Designing a minibinder against bacterial thioredoxin

Target, thioredoxin: MIIELTKENFDREVLDARIPAMVDFWAAWCGPCRMIMSIIDELSVEYEGRVKIGKLNVDENRDIAIKYEIMSIPTLKFFKEGKVVDEIVGLVSKDVLKKKLEGMIGV

Starting binder, 73 residues: SEDEEDVARFRRLIEQLKERIESLRELIEALAGDPDARALREQAAGQRRYTIQTLADYREELREALRRVARSQ

The target site includes W29 to P32, at the redox-active motif, and much of V58 to I73, where charged R62 and E69 accompany hydrophobic I66 and M71. Binder positions discussed from 8 to 20 lie in helix 1, and those from 43 to 61 in helix 2. All structures and binding outcomes here are computed, not measured. Each variant alters the baseline, the best binder so far, and is compared with it.

1. Problem: Binder A8 makes no lasting contact, while Q43 rests against target W29, C30 and P32 and hydrogen-bonds to the G31 backbone. Is A8->R + Q43->H likely to harm binding? Solution: No, it is predicted to help, and becomes the baseline. R8 stays unengaged, and H43 keeps the packing without the hydrogen bond. These contacts do not explain the gain.

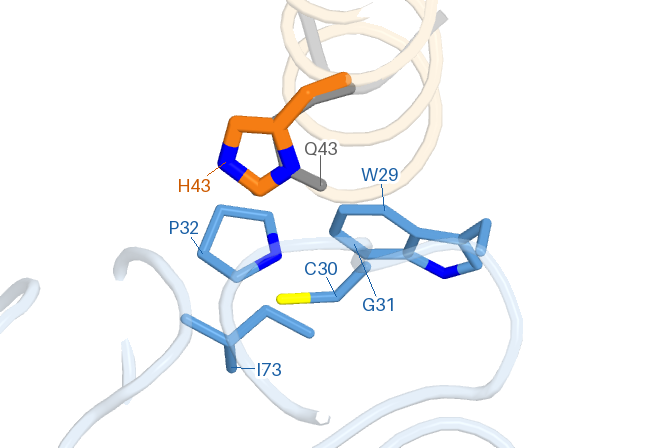
Q43->H beside target W29, C30, G31, P32 and I73, with the old side chain gray, the new orange and target residues blue. These views use one predicted model apiece and draw its polar contacts as dashes; the description keeps to bonds found in a majority of the models.

2. Problem: Binder R9 forms a salt bridge with target E69. Statement: R9->F would impair recognition. True? Solution: True, predicted recognition is impaired. F9 only grazes target E69, and losing the charge pair is the likely cost.

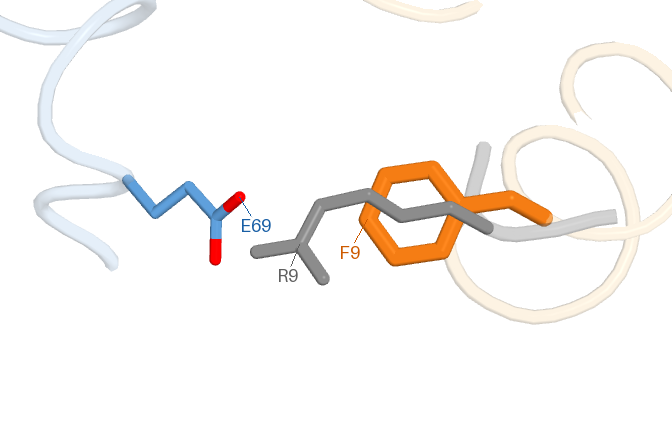
R9->F beside target E69.

3. Problem: Binder Y50 nestles among target W29, V58, I70 and M71, hydrogen-bonding to the I70 backbone. Binder D57 pairs with target R62 and touches I66. Would you keep Y50->F + D57->G or drop it? Solution: Drop it; predicted binding suffers greatly. F50 keeps the packing and adds target S72, but lacks the hydrogen-bonding hydroxyl. G57 loses the salt bridge and may loosen the helix. Either substitution could be responsible.

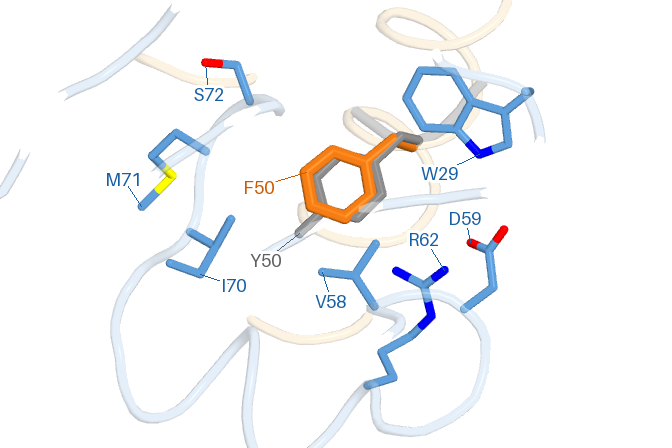
Y50->F among target W29, V58, I70, M71 and S72.

4. Problem: Binder Q47 lies against target W29 and S72 and hydrogen-bonds to the I73 backbone. What happens to binding with Q47->E? Solution: It is predicted to deteriorate. E47 retains the packing but, in this setting, loses the hydrogen bond, which may explain the decline.

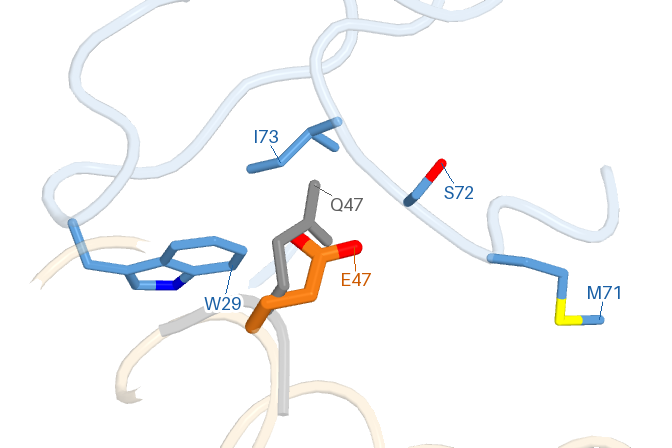
Q47->E beside target W29, M71, S72 and I73.

5. Problem: Binder R20 skims target M71 and S72, and binder Q53 touches target R62. Binder Q47 and Y58 bond to the target backbone at I73 and I66. Is predicted binding stronger or weaker with R20->F + Q47->R + Q53->R + Y58->K? Solution: Much weaker. No reliable complex emerges, so contacts cannot tell us why.

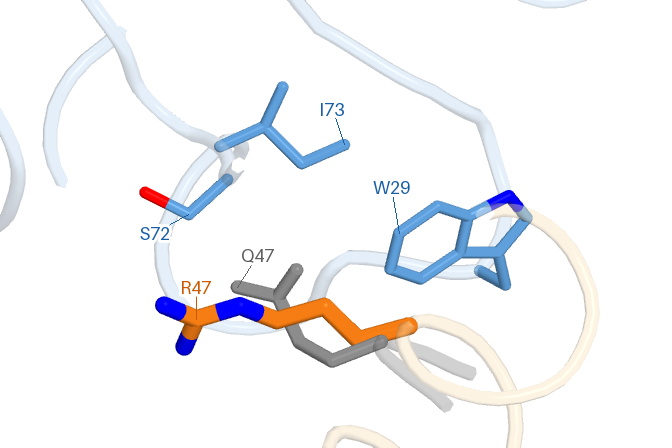
Q47->R beside target W29, S72 and I73.

6. Problem: Binder D57 bridges to target R62 and leans on I66. Might you tell me whether D57->K makes a weaker binder? Solution: Yes, far weaker in the prediction. K57 still meets target I66, but the salt bridge is gone, and lysine may also repel target R62.

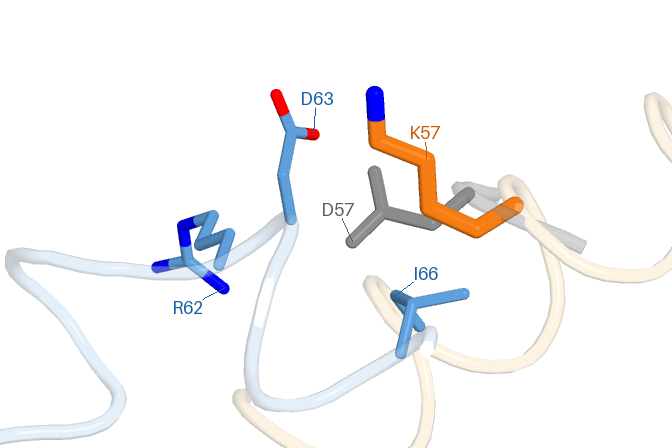
D57->K beside target R62, D63 and I66.

7. Problem: Binder L13 touches target M71, binder H43 and Q47 both meet target W29, and binder D57 pairs with target R62. Is L13->M + H43->R + Q47->E + D57->Q likely to be harmful? Solution: Yes, severe harm is predicted. The binder cannot be placed with confidence. Losing the charge at 57 plausibly contributes, though no substitution is isolated.

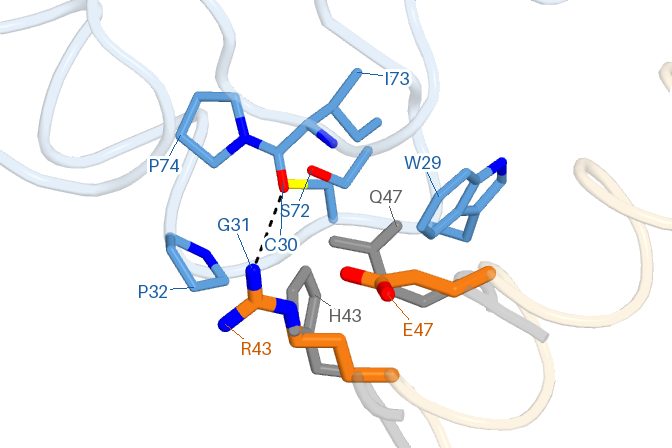
H43->R + Q47->E near target W29, C30, P32, S72 and I73.

8. Problem: Binder T51 scarcely reaches target M71. Statement: T51->N would impair recognition. True? Solution: Not true; predicted recognition improves, and N51 joins the baseline. Its amide reaches farther than threonine's hydroxyl and hydrogen-bonds to the target M71 backbone, the likely benefit. Meanwhile, binder L13 gains contact with target E69, and binder Y58 loses target M71.

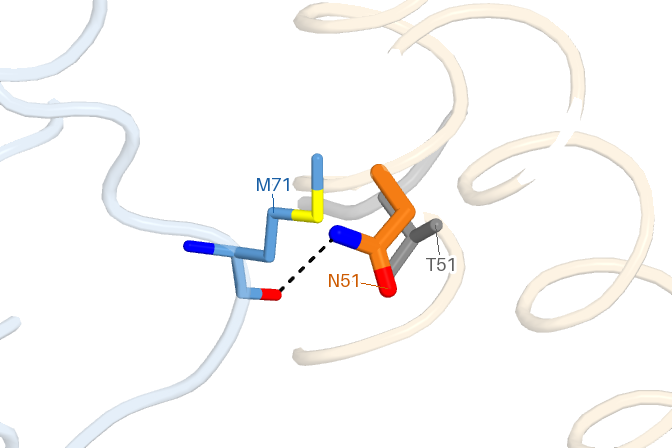
T51->N beside target M71.

9. Problem: In this baseline, binder R9 still pairs with target E69. Would you keep R9->F or drop it? Solution: Drop it; modelled binding suffers badly. F9 lies against target E69, while binder L13 loses that contact. Aromatic packing seems a poor replacement for the salt bridge.

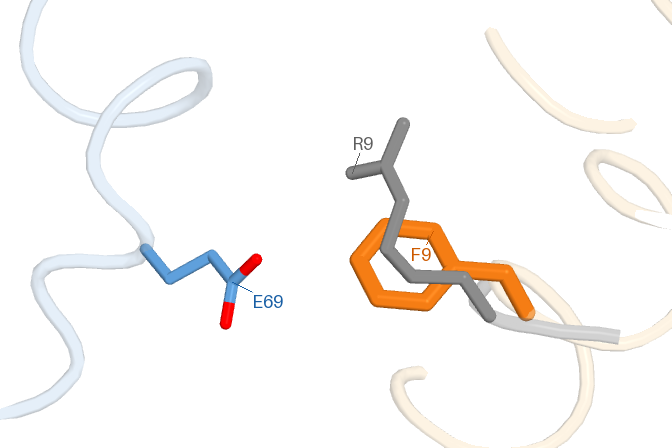
R9->F next to target E69.

10. Problem: Binder D57 engages target R62 and I66. What happens to binding with D57->Y? Solution: It is expected to deteriorate sharply. Y57 keeps only the target I66 contact. Since neutral tyrosine fails as lysine does, the missing salt bridge is the likely common cause.

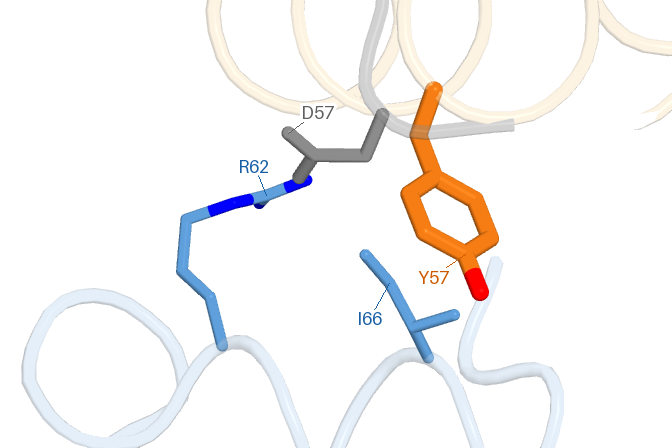
D57->Y beside target R62 and I66.

11. Problem: Binder F10 has no stable target partner, and L13 touches target E69 and M71. Binder Q47 now bonds to the target backbone at M71 and I73, and binder T54 to target R62. Pick the word for predicted binding with F10->Y + L13->M + Q47->E + T54->I: stronger or weaker? Solution: Stronger, and all four enter the baseline. Y10 remains unengaged, M13 keeps leucine's partners, and E47 retains the bond to target I73 but not M71. I54 trades its hydrogen bond for hydrophobic contact with target I66, and binder H43 gains target I73. Better packing may outweigh a substitution that hurts alone, but none can take individual credit.

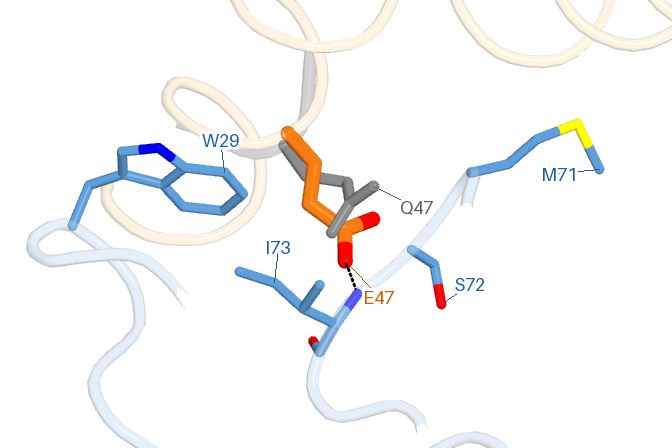
Q47->E near target W29, M71, S72 and I73.

12. Problem: Binder R9 bridges to target E69, and binder M13 touches target E69 and M71. Could you tell me whether R9->F + M13->L weakens binding? Solution: Yes, greatly, by prediction. No dependable placement results, but the earlier R9->F variants point to the lost charge.

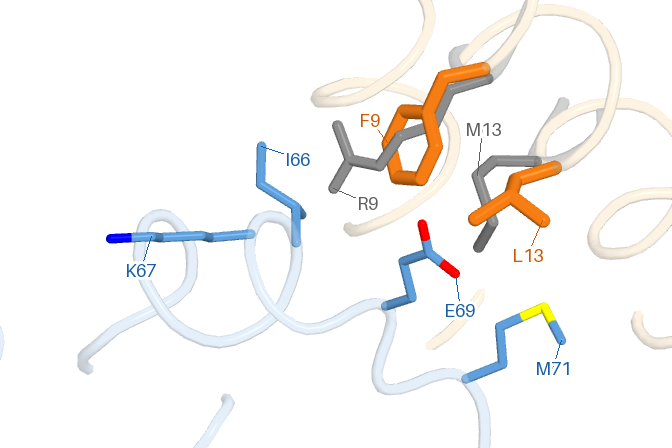
R9->F + M13->L laid onto the earlier design's pose, near target I66, K67, E69 and M71.

13. Problem: Binder R9 pairs with target E69, binder R20 rests on target M71, and binder G46 and R49 brush target W29. Is R9->Y + R20->M + G46->A + R49->E likely to be harmful? Solution: Yes, predicted binding is far worse. The binder sits differently: Y9 meets target A65 and I66, M20 meets target W29 and C30, and A46 and E49 hold no lasting contact. Losing the salt bridge may permit this rearrangement.

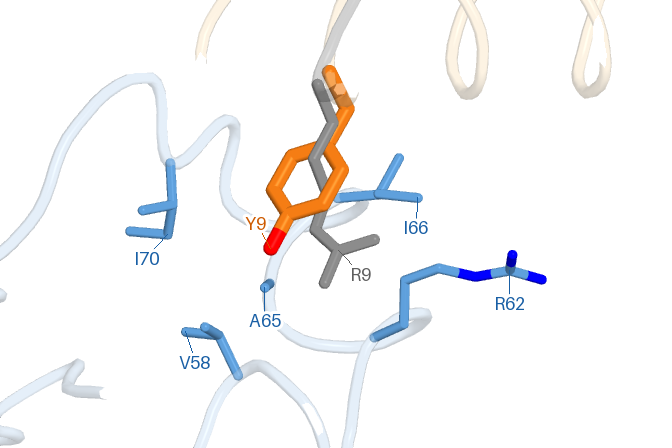
R9->Y near target R62, A65 and I66, with the old binder laid onto the new pose.

14. Problem: Binder H43 contacts target W29, C30, P32 and I73, bonding to the I73 backbone, while binder E61 grazes target I66. Statement: H43->E + E61->D would impair recognition. True? Solution: True, predicted recognition is severely impaired. E43 exchanges those contacts for a bond to the target G31 backbone, and binder E47 loses its bond to target I73. D61 remains peripheral, so losing the histidine ring is the likelier cause.

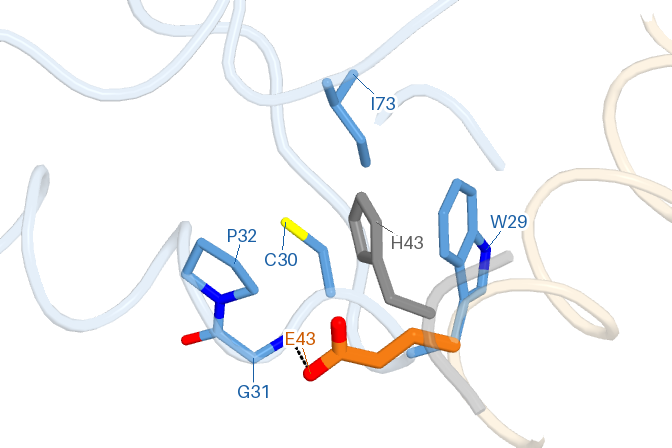
H43->E beside target W29, C30, G31, P32 and I73.

15. Problem: Binder H43, N51 and Y58 bond to the target backbone at I73, M71 and I66 respectively, and binder Q53 touches target R62. Would you keep H43->Y + N51->D + Q53->K + Y58->E? Solution: Drop it; computed binding suffers heavily. The arrangement is too uncertain to assign contacts, though disrupted backbone bonds are a plausible cause.

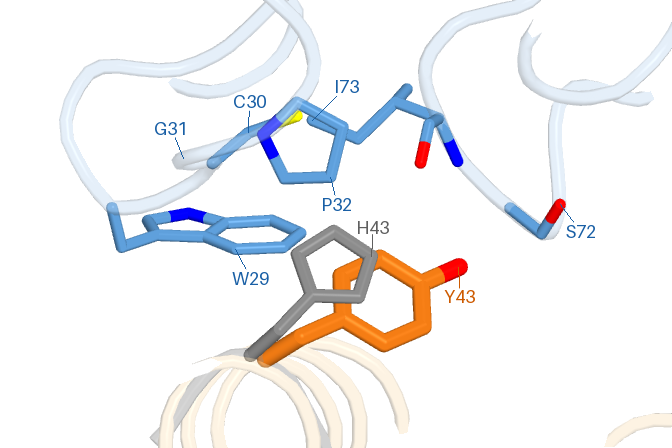
H43->Y laid onto the earlier design's pose, near target W29, C30, P32 and I73.

16. Problem: Binder R9 both lies against target E69 and pairs with its charge. What happens when this baseline carries R9->F alone? Solution: Predicted binding deteriorates steeply. F9 moves to target R62, A65 and I66, and binder H43 loses its packing with target I73. The salt bridge probably helps hold the binder in position.

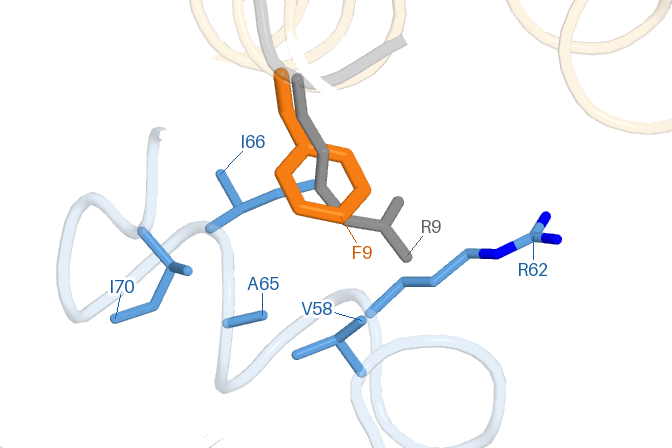
R9->F near target R62, A65 and I66, with the old binder laid onto the new pose.

The best design is variant 11, carrying A8->R + F10->Y + L13->M + Q43->H + Q47->E + T51->N + T54->I. It is predicted to bind far better than the starting binder, with a confidently modelled interface.

Final binder: SEDEEDVRRYRRMIEQLKERIESLRELIEALAGDPDARALREHAAGERRYNIQILADYREELREALRRVARSQ

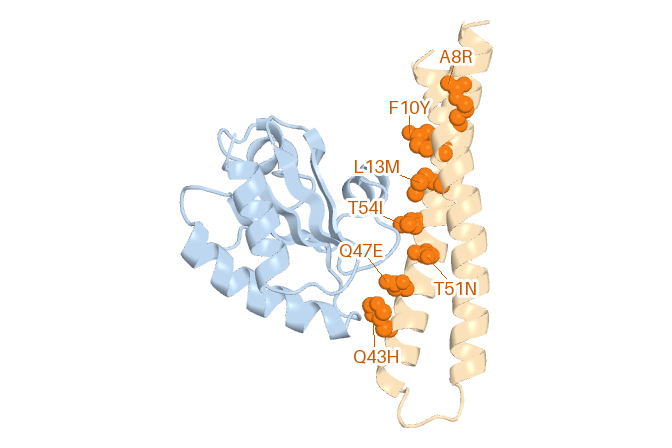
The final complex, with the target pale blue, the binder pale orange and side chains that differ from the start as orange spheres.

The predictions favor two charge pairs: binder R9 with target E69, joined by binder R12, and binder D57 with target R62. They also favor side chains that hydrogen-bond to the target backbone: H43 and E47 to target I73, Y50 to target I70, N51 to target M71, and Y58 to target I66. Glutamate at 47 is supported only alongside its companion substitutions.

Packing surrounds these bonds. The rings of binder H43 and Y50 meet target W29, binder M13, Q16, L17 and R20 gather around target M71, and hydrophobic binder I54 covers target I66. The predictions argue against aromatic residues at binder position 9, against giving up the acid at 57 and, less directly, against replacing the ring at 43 with an acid.